# Reading a binder's interface with a TfoX/Sxy family protein

A methionine projecting from a β-strand marked the site on this target, a TfoX/Sxy family protein from an Actinomycetes bacterium. Other methionines lay nearby, forming a pliable, oily patch bordered by arginines and lysines.

Target sequence: MTDEPEAYRRLVEALLASDPAVSEAQMMGMPSLKLGSKMFGGLTGGHLVLRIGRGRAGELIESGRAKPFDPSGRDRPMKDWAMFPEPDDDWLALAEEAKGQTL

Starting 75-residue minibinder: HEIEYYKSMLELVESVLREIEEFGDPDVRYRFVVARTDKGEYDLFIERLGPLVYNVGVYDPDTGEMTLYSVTLPQ

Computed backbone of the complex, before any changes:
């Protein structure tokens, strides 16, 4: 049994059903989503992470809707990415936005 | 351009992985490496799956891209 939030599984199923270019992968043992070889999202510690663009990520973080994503733990946040700690109905819409920017 | 980018980045990744394979502790599964080049710094998130076999996420801080490479080093 996986520890994935149900909201993440629903998001993945929706993306796979609607876009054949999307695939699942593992990065550092963690679920991820990619278009070709380029990752645009994934799950880290139960939190959704998305490559959503520097401006948009900054807005979401400033407003408190998201947190910085720093997978190295060395105070090196990935500026185009944002972390969403709580499952939310808008995860799919956010993931669609991230996917569109990766193309 | 994209094909050449992958070839060039793959060469960088392979050179780092070769050092890990030759000199690294085989019991260390996850590594983080900052690769400094004349084109910039890249963050490498490295998982050793077994002898000669690696998955590497390469983060380019200039573009924000994270690219996954599945690498099997030649003997």
């Amino acid at each position: 049994m996986t520890d994935e939030p149900e909201a993440y599984r629903r998001l993945v199923e929706a993306l796979l059903a609607s876009d054949p270019a999307v695939s699942e992968a593992q990065m550092m043992g963690m679920p991820s989503l990619k278009l070709g070889s380029k990752m645009f999202g994934g799950l880290t510690g139960g939190h959704l992470v998305l490559r959503i663009g520097r401006g948009r990520a900054g807005e979401l973080i400033e407003s408190g809707r998201a947190k910085p994503f720093d997978p190295s733990g060395r105070d090196r946040p990935m500026k185009d990415w944002a972390m969403f700690p709580e499952p939310d109905d808008d995860w799919l819409a956010l993931a669609e936005e991230a996917k569109g920017q990766t193309l | 351009h994209e094909i050449e980018y992958y070839k060039s980045m793959l060469e960088l990744v392979e050179s780092v992985l070769r050092e890990i394979e030759e000199f690294g502790d085989p019991d260390v599964r996850y590594r983080f490496v900052v690769a400094r080049t004349d084109k910039g710094e890249y963050d490498l998130f490295i998982e050793r799956l077994g002898p000669l076999v690696y998955n590497v996420g390469v983060y380019d801080p200039d573009t924000g891209e994270m690219t996954l490479y599945s690498v099997t080093l030649p003997q």

All structures and outcomes here were computed rather than measured, with binding judged from models of the complex.

The binder presented a four-stranded sheet, whose fourth strand paired with the target's backbone at Ser37 and Met39. Each step made replacements in the reference, meaning the best binder so far.

## Step 1

The predicted effect of Ile46Gly/Glu47Lys/Tyr59Phe was a large loss in affinity. No reliable complex emerged. Glu47 had hydrogen-bonded to the backbone of target Gly29, and Tyr59 to that of target Lys79. Phenylalanine lacks the hydroxyl for that bond, lysine reverses a charge, and glycine tends to weaken a strand, so any could have contributed.

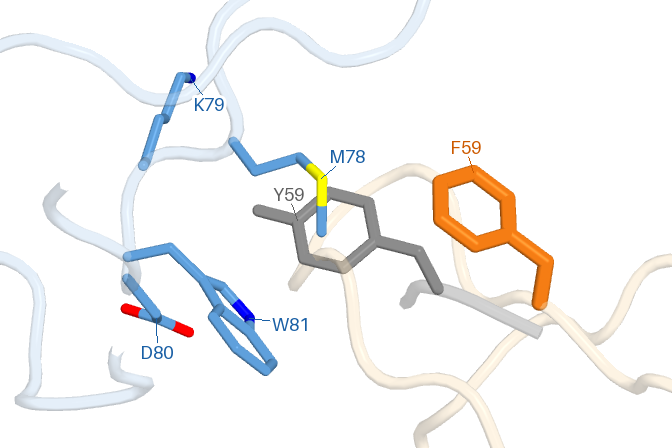
Tyr59Phe near target Met78 and Lys79, with the old side chain gray, the new one orange and target residues blue. Each close-up shows one of several predicted models, with close polar atoms joined by dashes; only those that persist from model to model count as bonds in the text.

## Step 2

Against the reference, Pro61Ile/Glu65Arg/Leu68Lys likely lost heavily on binding. Its placement was uncertain. Glu65 had formed a salt bridge with target Lys38, and Leu68 had rested against target Met27. Positive charges plausibly suited neither spot, although losing the loop proline may also have mattered.

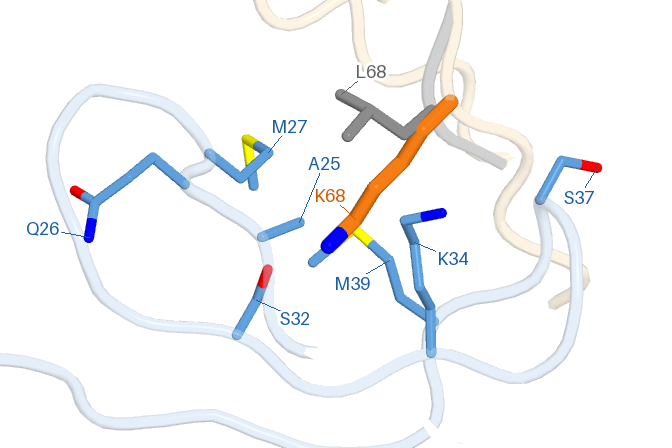
Leu68Lys laid onto the earlier design's pose, near target Met27, Lys34 and Ser37.

## Step 3

With Tyr6Asp/Val34Trp/Met66Gly, the complex was expected to be far less stable. The model settled on no dependable arrangement. Tyr6 had made no lasting target contact and Val34 had only grazed target Arg76, whereas Met66 had nestled among target Met27, Met39 and Met78. Removing that side chain was the obvious suspect, though it was not tested alone.

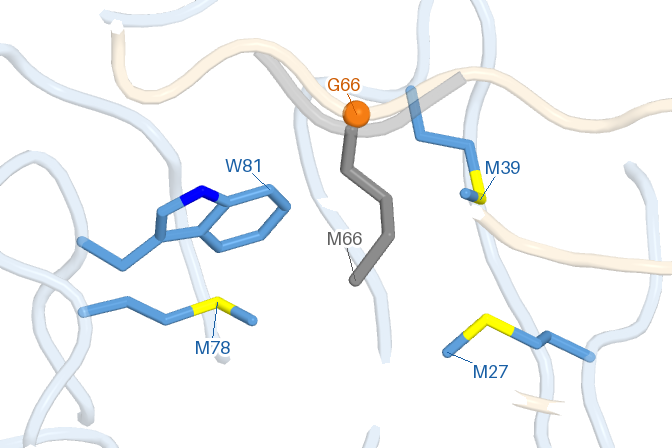
Met66Gly beside target Met27, Met39, Met78 and Trp81.

## Step 4

Gly64Tyr/Met66Val/Leu68Gln read as a probable steep drop in affinity. It could not be docked convincingly. The backbone of Gly64 had hydrogen-bonded to target Arg51 and Trp81, perhaps leaving no room for a ring. The other replacements shortened one hydrophobic side chain and made another polar, both facing the methionine patch.

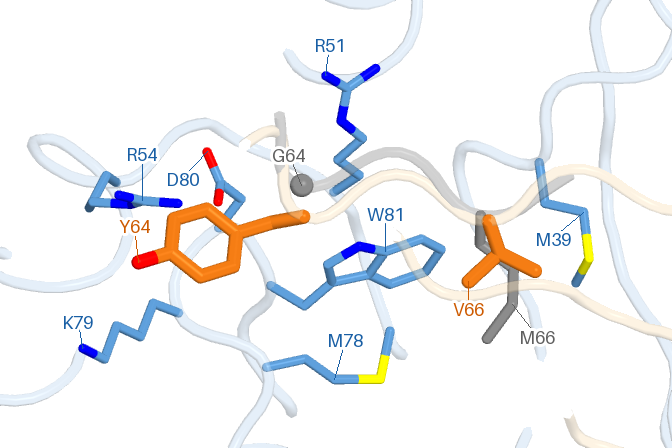
Gly64Tyr and Met66Val laid onto the earlier design's pose, near target Met39, Arg51 and Trp81.

## Step 5

Met9Gln likely beat the reference on binding. Neither residue at this helix position touched the target consistently, so the contacts did not explain the gain. The variant became the reference.

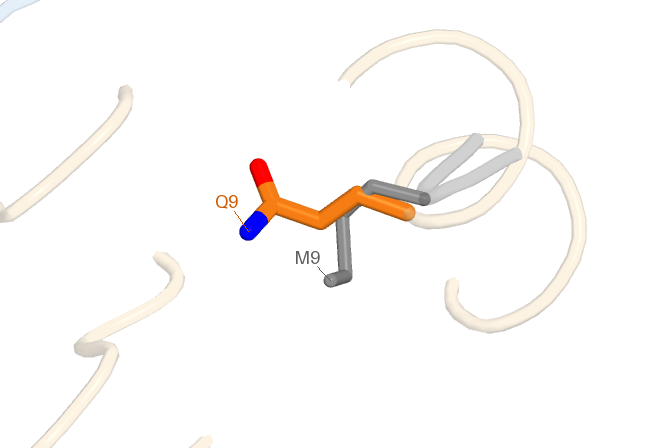
Met9Gln, with no target residue close enough to be drawn.

## Step 6

Once the binder acquired Glu22Arg/Tyr30Arg/Met66Leu, the modelled complex was more stable. Arg30 preserved the tyrosine's contact with target Met28 and added a hydrogen bond to its backbone. In the reference, Met66 had touched target Met39, Met78 and Trp81; Leu66 reached Met27 as well, suggesting that its branched shape fitted the patch better.

The binder's Phe45 also gained contact with target Met78, while position 22 stayed off the interface. Credit could not be divided, and all three replacements were carried forward.

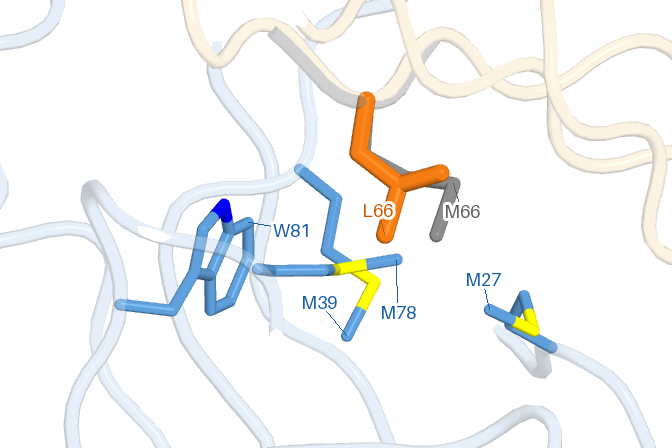
Met66Leu among target Met27, Met39, Met78 and Trp81.

## Step 7

The forecast for Leu68Phe was a loss in affinity. The ring retained leucine's contacts with target Met27 and Met39 and reached Lys34, but the binder's Phe45 and Leu66 both lost touch with Met27. Extra bulk may have disturbed the shared packing around that methionine. Leu68 stayed.

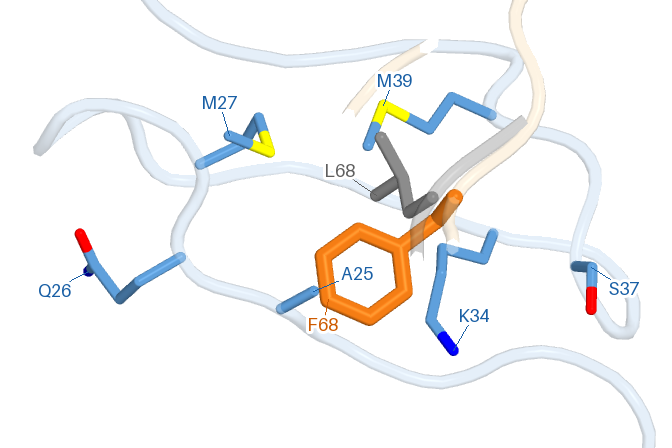
Leu68Phe near target Met27, Lys34 and Met39.

## Step 8

Arg30Lys/Phe32His/Leu68Met likely fell behind the reference on binding. Lys30 preserved arginine's contacts, and His32 exchanged packing against target Arg76 for hydrogen bonds to Arg74. Met68 extended to target Ala25 and Lys34, but Phe45 and Leu66 of the binder again lost target Met27. That echo of step 7 pointed tentatively to position 68.

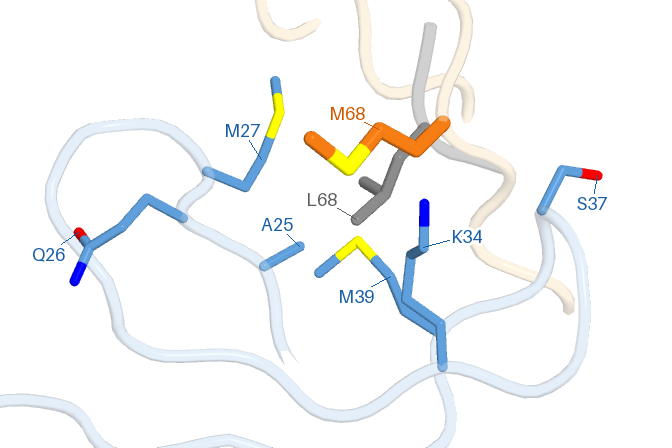
Leu68Met near target Ala25, Met27, Lys34 and Met39.

## Step 9

Given Phe23Tyr/Phe32His/Ser70Asp, the complex was predicted to be more stable. His32 stayed against target Ser72 and Arg74, gave up Arg76, and hydrogen-bonded to Arg74, as a polar ring can and phenylalanine's cannot. The backbone of binder Pro61 also gained a bond to target Arg54.

Positions 23 and 70 made no persistent target contact. Histidine was thus a plausible contributor, though it was never isolated and had also appeared in the weaker variant of step 8. All three replacements entered the reference.

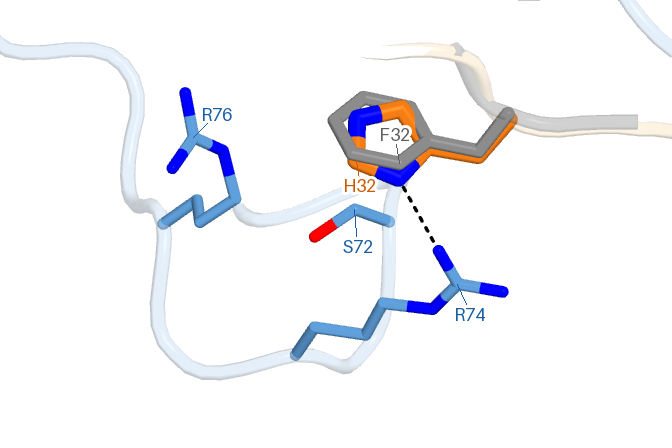
Phe32His beside target Ser72, Arg74 and Arg76.

## Step 10

For Phe45Met, the computed verdict was lower affinity. Phe45 had spanned target Met27, Met28, Pro71, Ser72 and Met78, and methionine failed to reach Ser72 or Met78. The hydrogen bond from binder His32 to target Arg74 vanished, as did the salt bridge from binder Glu41 to target Arg76. The broad ring probably helped position that target loop, and it was retained.

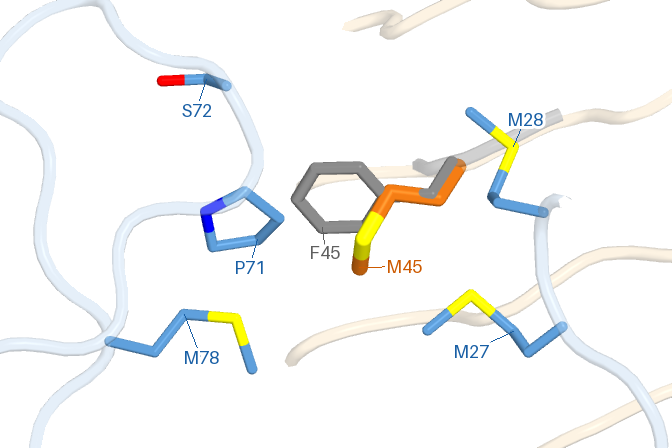
Phe45Met among target Met27, Met28, Pro71, Ser72 and Met78.

## Step 11

Set against the reference, Arg30Phe/Thr63Trp/Leu68His was expected to bind far more weakly. No trustworthy binding mode was found. Phenylalanine could not supply Arg30's hydrogen bond, tryptophan enlarged a loop residue whose backbone had bonded to target Arg51, and histidine brought polarity to the methionine patch. Their effects could not be separated.

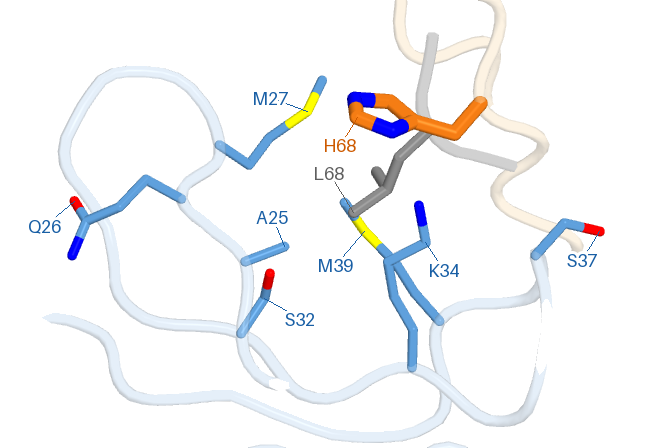
Leu68His near target Met27, Ser37 and Met39.

## Step 12

Adding Ile46Phe/Tyr59Val/Leu66Trp left the predicted complex less stable. Position 46 still only brushed target Met28. Val59 kept contact with target Met78 but lost the hydrogen bond to the Lys79 backbone. Trp66 extended to target Phe69 and Pro71, while binder Phe45 lost target Met27 and Met78. The larger ring may have gained its reach at a neighbour's expense.

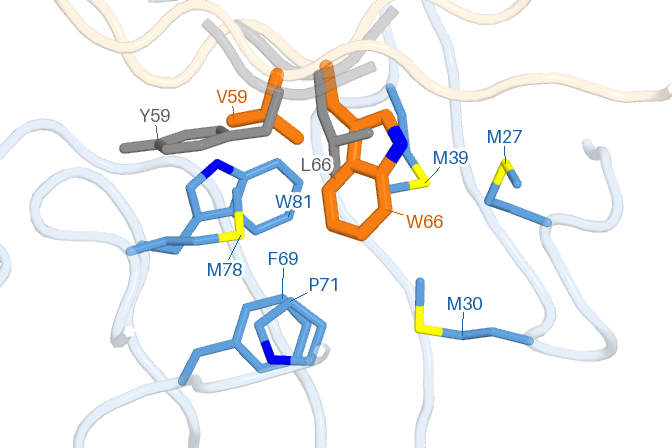
Leu66Trp and Tyr59Val near target Met27, Phe69, Pro71 and Met78.

## Step 13

Arg30Glu/Phe45Leu/Glu65Ala probably carried a large cost in affinity. Glu30 still touched target Met28 but could not donate a hydrogen bond to its backbone. Leu45 missed target Ser72 and Met78, and Ala65 gave up the salt bridge to target Lys38. Binder His32 also lost its bond to target Arg74, so the damage seemed spread across the interface.

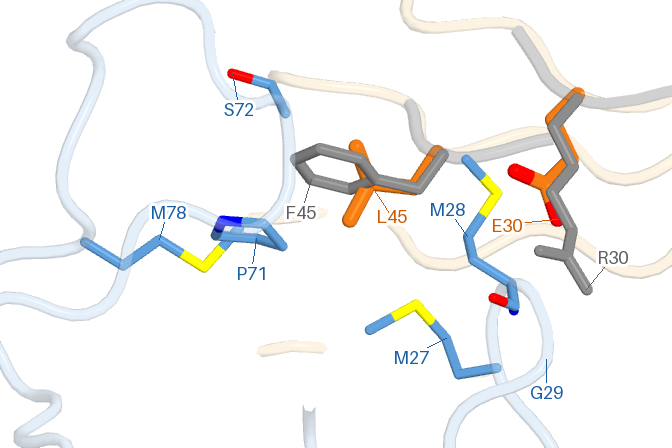
Phe45Leu and Arg30Glu near target Met27, Met28, Pro71 and Ser72.

## Step 14

Asp62Ala/Gly64Ile/Thr67Gln likely trailed the reference badly on binding. The prediction gave no credible complex. Asp62 had only skimmed target Arg54, and Thr67 had leaned on target Ser37. As in step 4, a bulky residue replaced Gly64, suggesting, without proof, that the close approach to target Arg51 and Trp81 needed glycine.

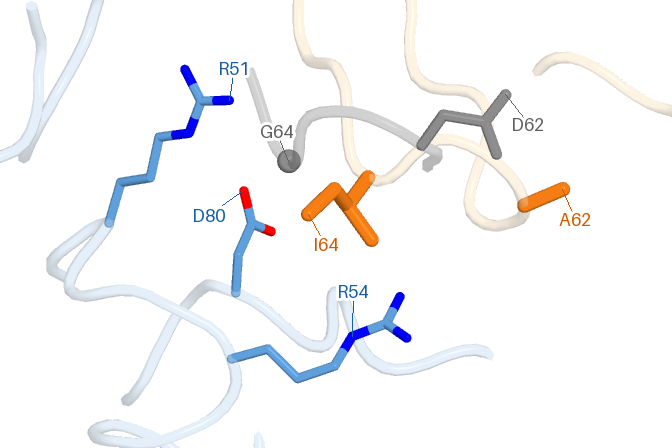
Gly64Ile and Asp62Ala near target Arg51, Arg54 and Asp80.

## Step 15

With His32Leu/Gly57Ala/Leu66Met in place, the modelled complex was much less stable. Leu32 lost the hydrogen bond to target Arg74 and made only glancing contact. Ala57 pressed against target Met27, which binder Phe45 no longer reached, while Met66 lacked leucine's contacts with target Met27 and Trp81. Both the loop contact and the hydrophobic centre appeared to suffer.

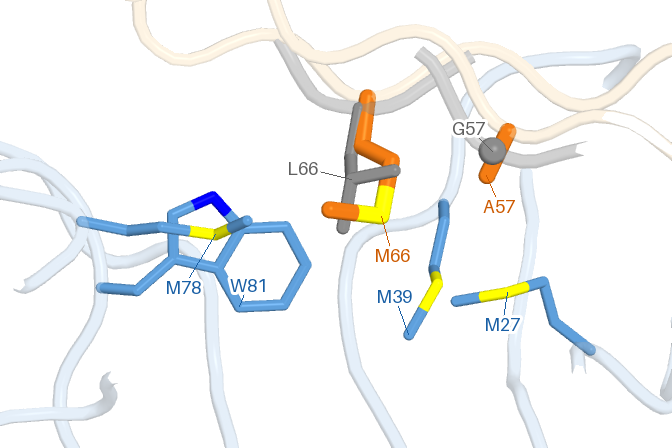
Leu66Met and Gly57Ala near target Met27, Met39, Met78 and Trp81.

## Step 16

Phe45Leu alone was judged a probable loss in affinity. Like methionine, leucine missed target Ser72 and Met78, and the bond between binder His32 and target Arg74 disappeared. Hydrophobicity alone apparently could not replace the ring. The loss was smaller than in step 13, implying that Arg30Glu, Glu65Ala or both had added to the cost there.

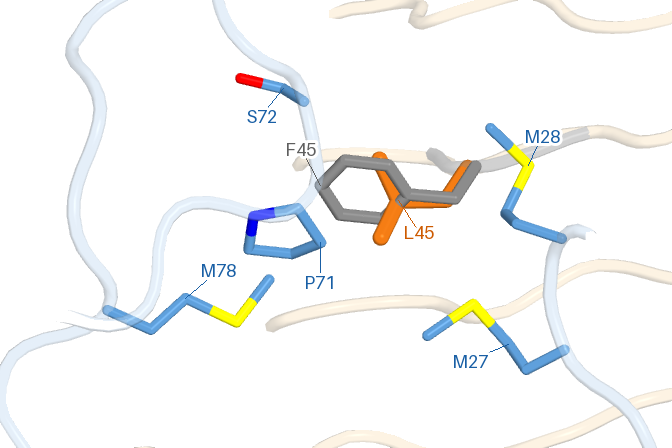
Phe45Leu among target Met27, Met28, Pro71, Ser72 and Met78.

## Step 17

Against the reference, Glu2Gln/Arg30Ile/Arg31Val likely lost on binding. Ile30 still lay against target Met28 but made no hydrogen bond to its backbone. Position 31 lost a marginal contact with the same residue, and position 2 remained away from the target. The missing bond was the simplest explanation, though it was not isolated.

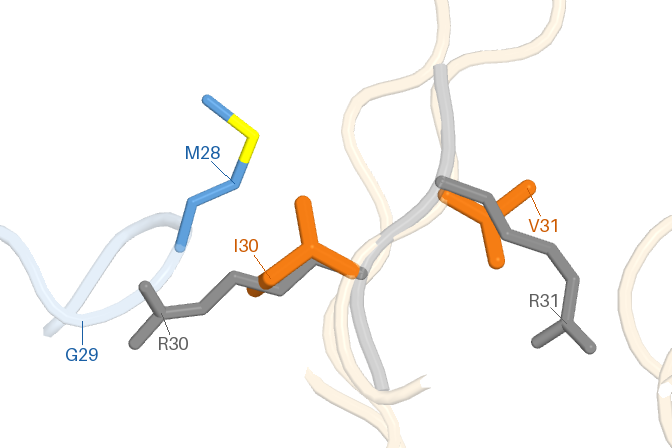
Arg30Ile and Arg31Val beside target Met28 and Gly29.

## What the predictions favored

The best design was the reference from step 9, carrying Met9Gln/Glu22Arg/Phe23Tyr/Tyr30Arg/Phe32His/Met66Leu/Ser70Asp. Its interface was modelled with confidence, and it was predicted to bind far better than the start.

Final sequence: HEIEYYKSQLELVESVLREIERYGDPDVRRRHVVARTDKGEYDLFIERLGPLVYNVGVYDPDTGELTLYDVTLPQ

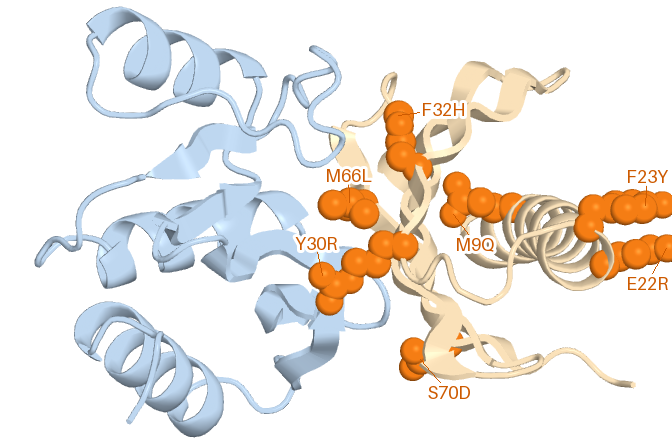
The whole final complex, with the target pale blue, the binder pale orange and side chains that differ from the start as orange spheres.

The predictions favored a fitted hydrophobic centre around target Met27, Met39 and Met78: an aromatic ring at binder position 45 and leucines at 66 and 68, on a strand paired with the target's backbone. Single replacements directly supported Phe45 and Leu68, while the other preferences were inferred from combined changes or retained contacts.

Around that centre, the models favored hydrogen-bonding side chains, with binder Arg30 meeting the backbone of target Met28, His32 meeting target Arg74, and Tyr59 meeting the backbone of target Lys79. Acidic residues answered the basic rim: binder Glu41 and Asp43 paired with target Arg76, and Glu65 with target Lys38. Binder Gly64 sat close against target Arg51 and Trp81.

The changes to avoid, by these predictions, were bulk at binder position 64, a much smaller or larger residue at 66, polarity or extra size at 68, and loss of the ring at 45, the hydrogen-bond donor at 30 or the acid at 65. Reaching more target residues did not help when it coincided with neighbouring side chains losing their hold on target Met27.